Designing a minibinder against Endonuclease IV

An exposed protein backbone needs hydrogen-bond partners, nonpolar side chains need shelter from water, and lysines attract negative charge. The chemical problem at this site was that all three lay close together: a strand edge, a hydrophobic patch and a lysine-rich loop. The target was Endonuclease IV from Bacillales, and the binder was an 83-residue miniprotein.

Target sequence: MNLIKSLESTGLKVVHVNDSKNDRGAQKDRHENIGFGYIGFDALNYIVHHDSFKDIPKILETPYVGEDKKKKKPPYKLEIEMLKQQHFDPELKNKVMQQ

Starting binder sequence: QSLDFFAFSEEDEDDKDIELLENGEEGEFGSSPSDARKAAKAYAEVAKKASPKRRRRIKRRLRYNFRKSGLSESEVDKYIPDQ

Backbone model:
């Protein structure tokens, strides 16, 4: 699990919160929007809200949403809100493009 | 806010990040001096492993956040020194 390995390598000074386009064992980890990849919303939400990490900054590096490179939009406001509400929104990517 | 979230695109889109920040689309750190400094501390850890190009993007983003928060942009060098 690339998220767990990243936490161990940083010594818990930051928590990288990204989903993954790749399943376990892939050579290259490509980030995916929260809840839309192989890690999944429930696992990421658990880590974000775990008492061990509550005072540690969470950094999202998820991809911008959009098919047109010049019209891509950042997902972060909506991804962060979704994590704070602790409820996965399968319409998140559509909502990003409508903001 | 009970949780400290910060975000920065992994994509190397050199000319987009400032435009997106000025439109409010990427500047989701908040605007207080405390939030700007928290982000700088967090992104200093990211910068340790970043390519030179990504390191420069991180510094540019933090300078923007500091300016918006009323802080000196040069204070960013305290967190991420010049190479």

Every structure here was a computed model of binder and target, and every binding outcome was a prediction rather than a measurement. Each design made substitutions in the running best binder, initially the starting sequence, and was compared with it.

1. The first design changed S to N at position 2 and Y to F at position 43. Binder S2 had grazed target K54, and Y43, in the binder's second helix, had rested against target I59. A large loss of affinity was predicted. The model found no reliable binding arrangement, so neither the new amide nor the missing tyrosine hydroxyl could be singled out.

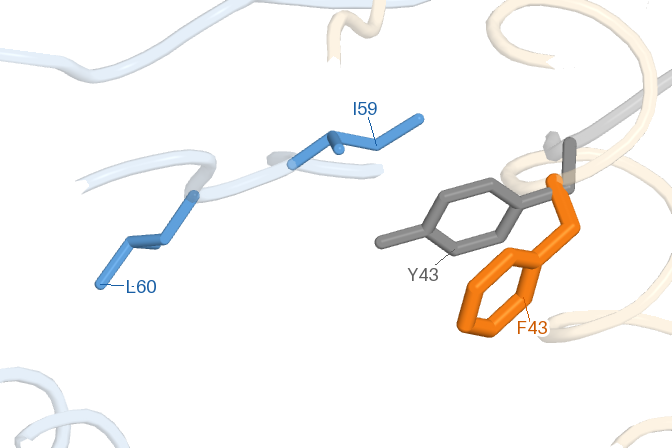
Y to F at position 43, overlaid on the earlier pose near target I59 and L60, with the old side chain gray, the new one orange and target residues blue. Each close-up shows one of several predicted models, with close polar atoms joined by dashes; a bond that most other predictions lack is treated as absent in the text.

2. This design substituted A to E at position 7 and S to A at position 9. On the binder's strand, A7 had packed against target L60 and Y76, while S9, just beyond it, had touched target Y64. The pair was predicted to be strongly deleterious. Its placement was uncertain, but a carboxylate would plausibly fit poorly where a methyl group had met nonpolar surfaces.

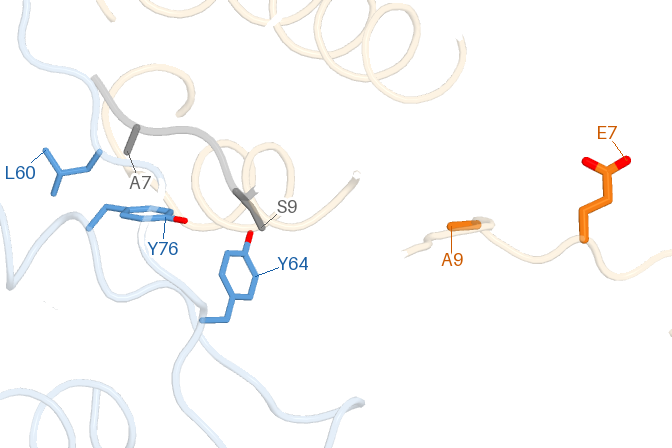
A to E at position 7 and S to A at position 9, overlaid on the earlier pose near target L60, Y64 and Y76.

3. The substitutions were D to F at position 4 and E to K at position 45. Binder D4 had shared a backbone hydrogen bond with target K58, and helical E45 had lain against target K13 and V14. Affinity was expected to fall sharply. No dependable pose emerged, though both changes removed negative charge, which may have mattered beside so many lysines.

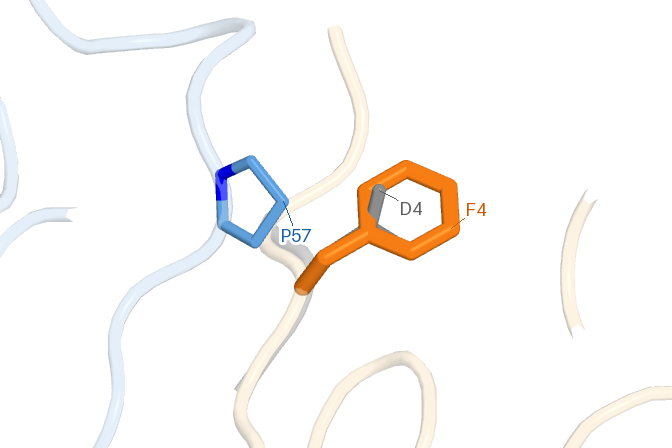
D to F at position 4, with target P57.

4. Here S to N at position 2 accompanied E to V at position 26. Binder S2 had brushed target K54, and loop residue E26 had hydrogen-bonded to target Y64 and packed against Y76. The combination was predicted to be roughly neutral, and the running best stayed. Neither new residue held a lasting contact, suggesting that the old contacts were dispensable. The apparent tolerance of N2 also shifted suspicion in design 1 toward F43.

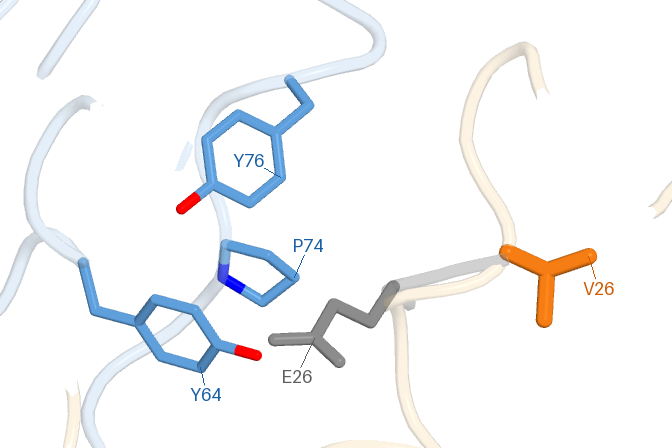
E to V at position 26, with target Y64, P74 and Y76.

5. This design changed F to E at position 5 and K to R at position 49. The binder's F5 ring had nestled among target V48, K58, L60, I80, L83 and K84, whereas K49 had made no persistent contact. The result was a predicted loss. The binder could not be placed with confidence, probably because a charged group was a poor replacement for a ring in a hydrophobic pocket.

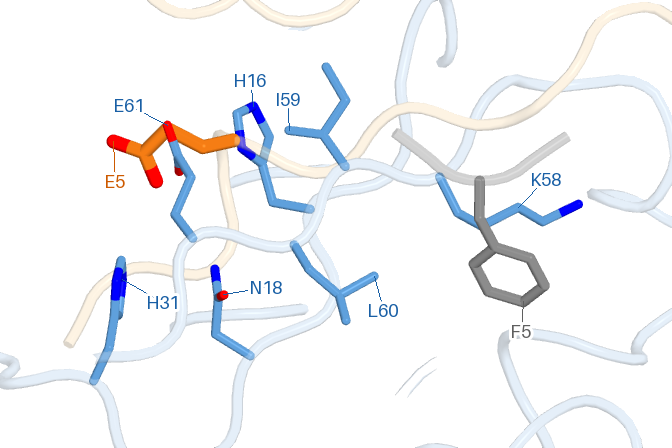
F to E at position 5, overlaid on the earlier pose, with target H16, N18, H31 and K58 to E61.

6. Next came F to L at position 5 and E to V at position 11. Binder F5 had occupied that pocket, and E11 had formed a salt bridge with target K72. These substitutions were expected to reduce affinity. The binder adopted a different pose, with L5 against target D55 and P57 but still backbone-bonded to K58, and V11 skimming target Y64 and Y76. Hydrophobicity alone may have been insufficient to hold position 5 in the pocket.

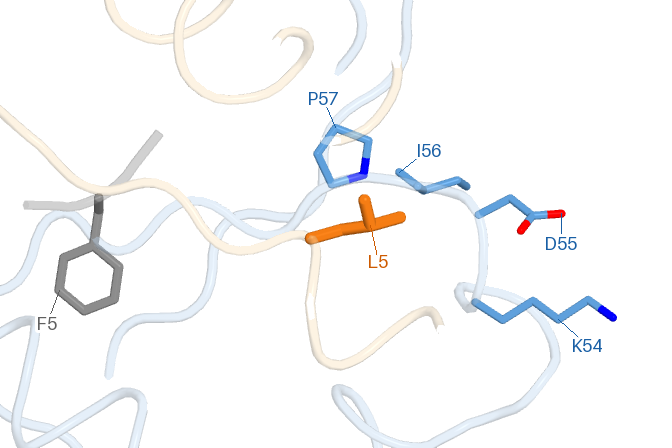
F to L at position 5, with the old binder overlaid on the new pose near target K54 to P57.

7. Two strand residues changed, F to Y at position 6 and F to M at position 8. Binder F6 had packed on target P57 and made backbone hydrogen bonds with K58 and L60, and F8 had bonded to the target L60 backbone. The design was predicted to be beneficial and became the running best. Those contacts persisted, and Y6 also reached target I59. Binder S9 gained a backbone hydrogen bond to target Y76 and E26 met target P74, although E11 lost its salt bridge. Broader packing around the paired strands may have accounted for the predicted gain.

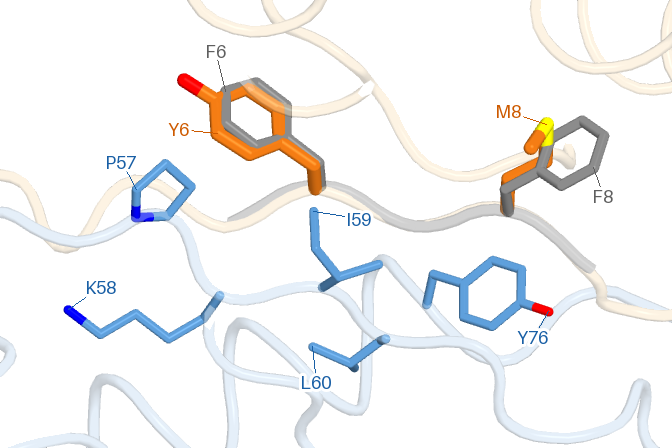
F to Y at position 6 and F to M at position 8, with target P57 to L60 and Y76.

8. This design combined A to L at position 7 with E to Y at position 10. Binder A7 had faced target L60 and Y76, and E10 had hydrogen-bonded to target H31 while lying near the like-charged target E61. The predicted loss was large, and no trustworthy pose was found. Since leucine is nonpolar, crowding at position 7 offered an explanation shared with design 2, though the new tyrosine could also have been responsible.

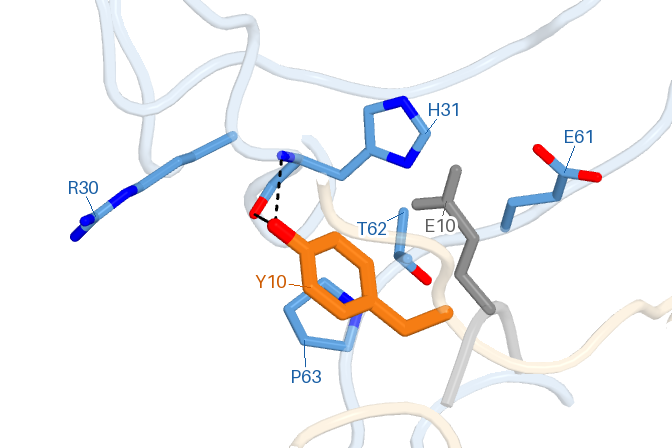
E to Y at position 10, with target R30, H31 and E61 to P63.

9. The substitutions were E to P at position 13 and L to M at position 20. In the running best, E13 had no stable partner, while L20, in the first helix, had packed against target Y64. Reduced affinity was predicted. Neither new residue engaged the target steadily, although binder E10 now touched target E61. Losing the leucine contact or constraining the loop with proline could have been the cause.

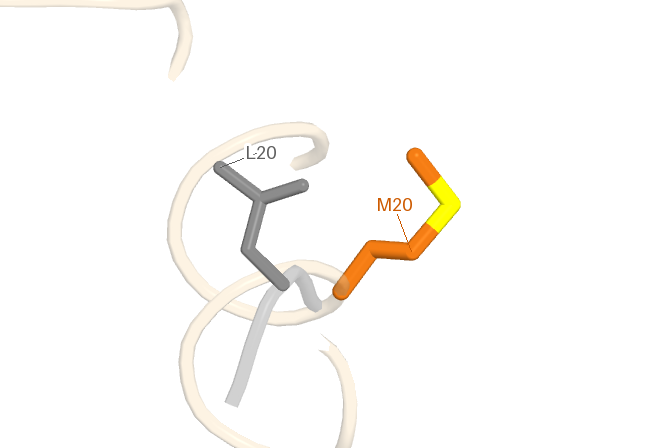
L to M at position 20, with the old binder overlaid on the new pose and no target residue close enough to draw.

10. Here A to Q at position 7 was paired with R to H at position 54. Binder A7 had sat against target L60 and Y76, and R54, in the third helix, had formed a salt bridge with target E61. The design was predicted to be highly deleterious, and its pose remained unresolved. Glutamine may have crowded the strand interface, while histidine, shorter than arginine and usually uncharged, would be unlikely to preserve the salt bridge.

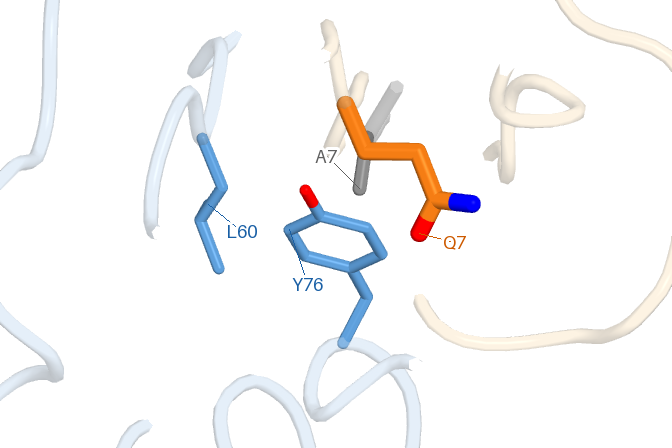
A to Q at position 7, with target L60 and Y76.

11. This design changed S to N at position 2 and E to D at position 28. Binder S2 had lightly touched target K54, and loop residue E28 had lacked a regular partner. The pair was expected to enhance affinity, and both substitutions were carried forward. N2 still only grazed target K54 and D28 made no lasting contact, so the contacts did not explain the result.

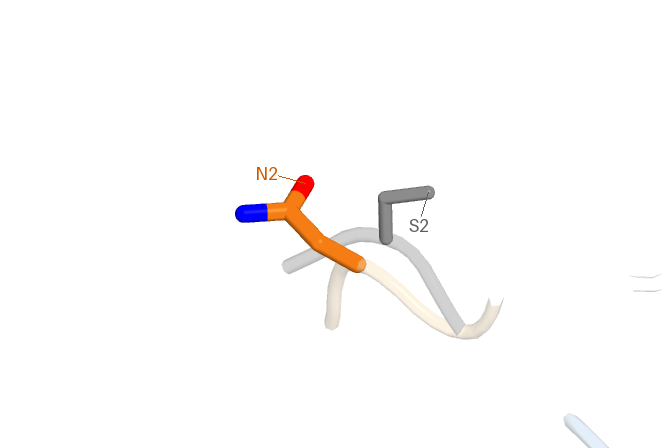
S to N at position 2, with no target residue close enough to draw.

12. Two loop residues changed, E to D at position 10 and G to A at position 27. Binder E10 had hydrogen-bonded to target H31 near the negative target E61, and G27 had skimmed target K77. A predicted gain made this the running best. D10 kept the hydrogen bond and packed against target E61, A27 met target Y76, and binder L20 reached target P74. The shorter acid may have eased repulsion, and the added methyl group may have improved packing, but their effects were not separated.

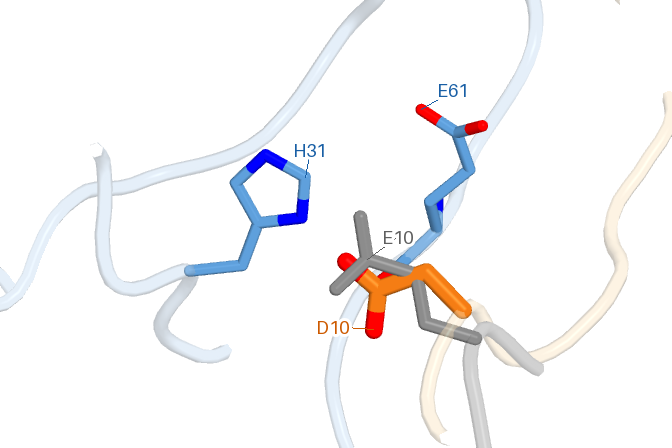
E to D at position 10, with target H31 and E61.

13. The next pair was D to E at position 12 and G to F at position 30, both loop positions without steady target contacts. It was predicted to be deleterious. The new residues also stayed clear of the target, but contacts shifted elsewhere. Binder E11, E13 and D14 engaged target P63, K72 and Y64, respectively, while binder L3, G24 and E25 lost bonds to target K58, K77 and K73. This suggested an indirect effect through loop shape.

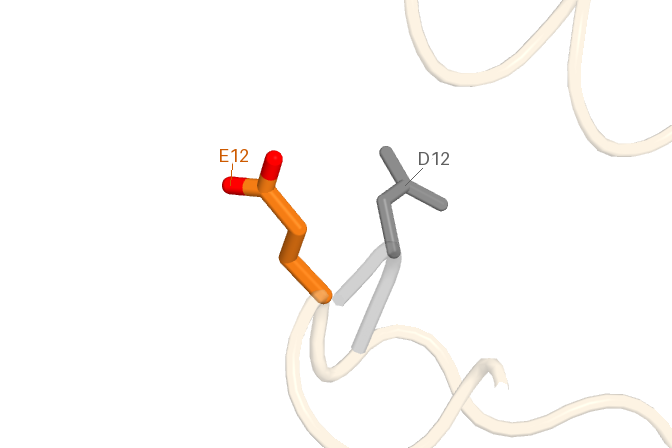
D to E at position 12, with no target residue close enough to draw.

14. This design substituted D to N at position 4 and F to P at position 29. Binder D4 had bonded to the target K58 backbone, and F29 had made no consistent contact. Affinity was expected to drop substantially. N4 retained the bond and P29 found no partner, but binder E25 lost its salt bridge to target K73 and A27 left target Y76. Either the removed charge or a proline-distorted loop might have been responsible.

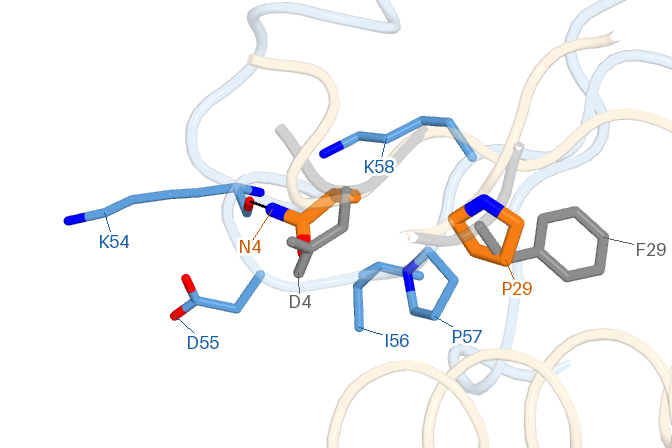
D to N at position 4 and F to P at position 29, with target K54 to K58.

15. The substitutions were S to P at position 9 and Y to F at position 43. Binder S9 had touched target Y64 and made a backbone hydrogen bond to Y76, while Y43 had packed on target I59. A large predicted loss followed. P9 kept the packing but lost the hydrogen bond, consistent with proline's lack of an amide hydrogen, and binder M8 bonded to target Y76 instead. F43 only brushed target I59, and binder L20 lost target Y64 and P74, suggesting a wider loosening.

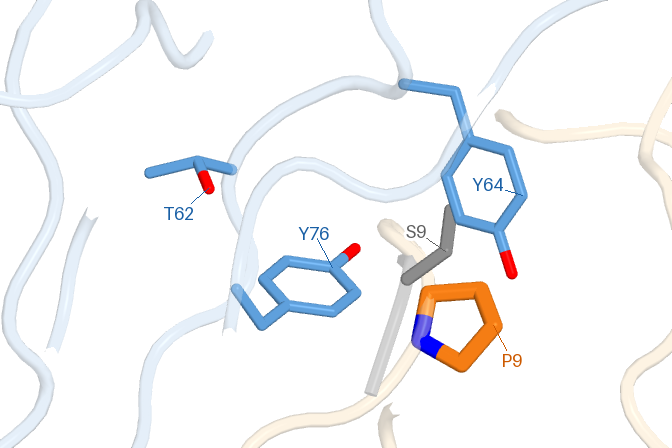
S to P at position 9, with target T62, Y64 and Y76.

16. Here D to N at position 4 joined Y to F at position 43, altering the binder's partners for the target K58 backbone and I59. The combination was predicted to be strongly deleterious. Both contacts survived, but binder E25 lost target K73, and E26 lost target Y64 and P74. The local contacts did not explain why such conservative changes mattered.

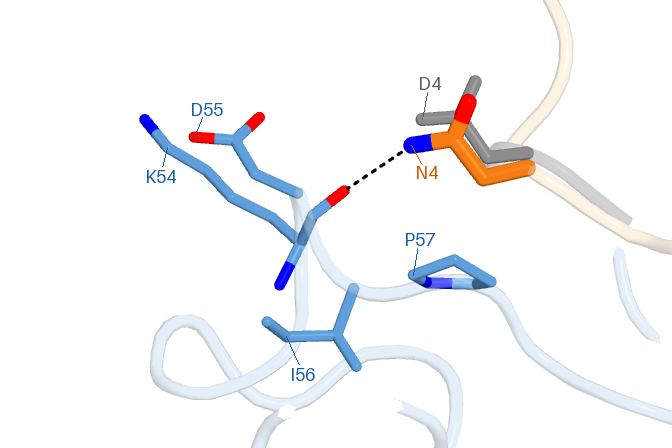
D to N at position 4, with target K54 to P57.

17. This design paired D to N at position 4 with G to F at position 30. Binder D4 had bonded to the target K58 backbone, and G30 had no steady partner. It was expected to reduce affinity greatly. N4 kept the bond, and F30 remained unengaged. Binder E25 gained target P74, but binder L20, G24 and Y43 lost target P74, K77 and I59, respectively. The predicted loss exceeded that of design 13, which also carried F30, hinting at a cost from N4.

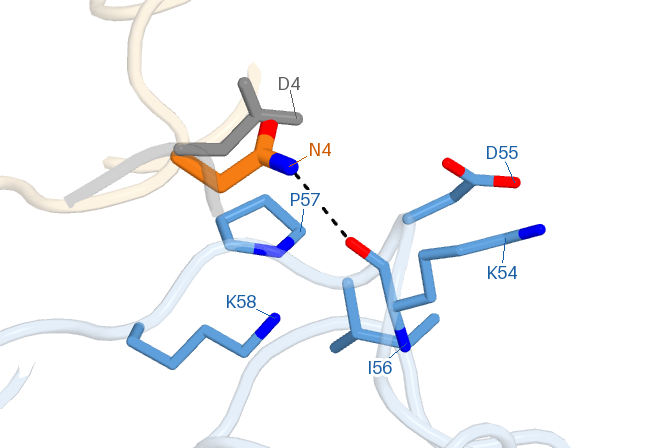
D to N at position 4, with target K54 to K58.

18. The substitutions were D to N at position 4 and K to E at position 16. Binder D4 and K16 had hydrogen-bonded to the backbone of target K58 and K70, respectively. The predicted loss was again large. N4 held its bond, but E16, whose carboxylate could not donate a hydrogen bond as lysine could, lost contact. Binder L20, G24 and E25 also lost contacts. The recurring pattern suggested that the charge of D4 mattered, although it was never changed alone.

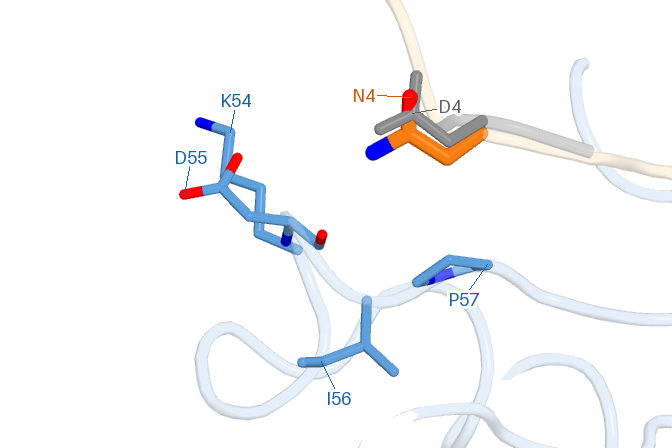
D to N at position 4, with target K54 to P57.

The best binder overall was design 12, which had a confidently modelled interface and was predicted to bind far better than the start. It carried N2, Y6, M8, D10, A27 and D28.

Final binder sequence: QNLDFYAMSDEDEDDKDIELLENGEEADFGSSPSDARKAAKAYAEVAKKASPKRRRRIKRRLRYNFRKSGLSESEVDKYIPDQ

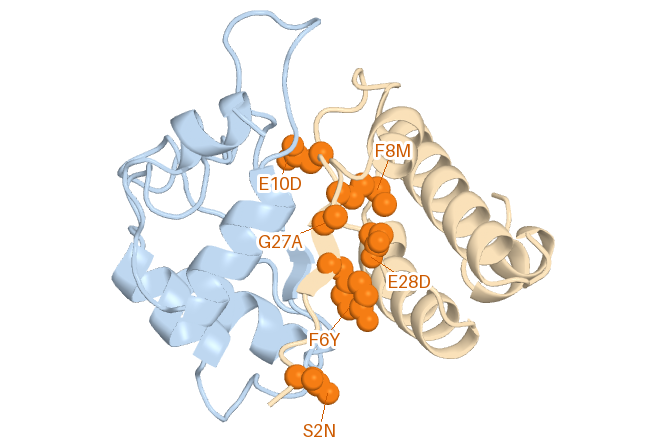
The whole final complex, with the target pale blue, the binder pale orange and side chains that differ from the start as orange spheres.

The predictions favored a binder strand paired with the backbone of target K58 and L60. Along it, they favored phenylalanine at position 5 for the pocket around target V48, L60, I80 and L83, a small alanine at 7 against target L60 and Y76, and tyrosine at 6 over target P57 and I59, together with methionine at 8. Around this core, the preferred binder had aspartate at 4, serine at 9 and a short acid at 10 beside target H31. Leucine at 20 and alanine at 27 covered target Y64, P74 and Y76, tyrosine at 43 met target I59, and arginine at 54 paired with target E61.

Because substitutions came in pairs, each individual preference remained an inference. The predictions argued against shrinking or charging position 5, enlarging position 7, removing the charge at 4 or the hydroxyl at 43, and putting proline or added bulk into the binder's loops, even at positions that did not touch the target.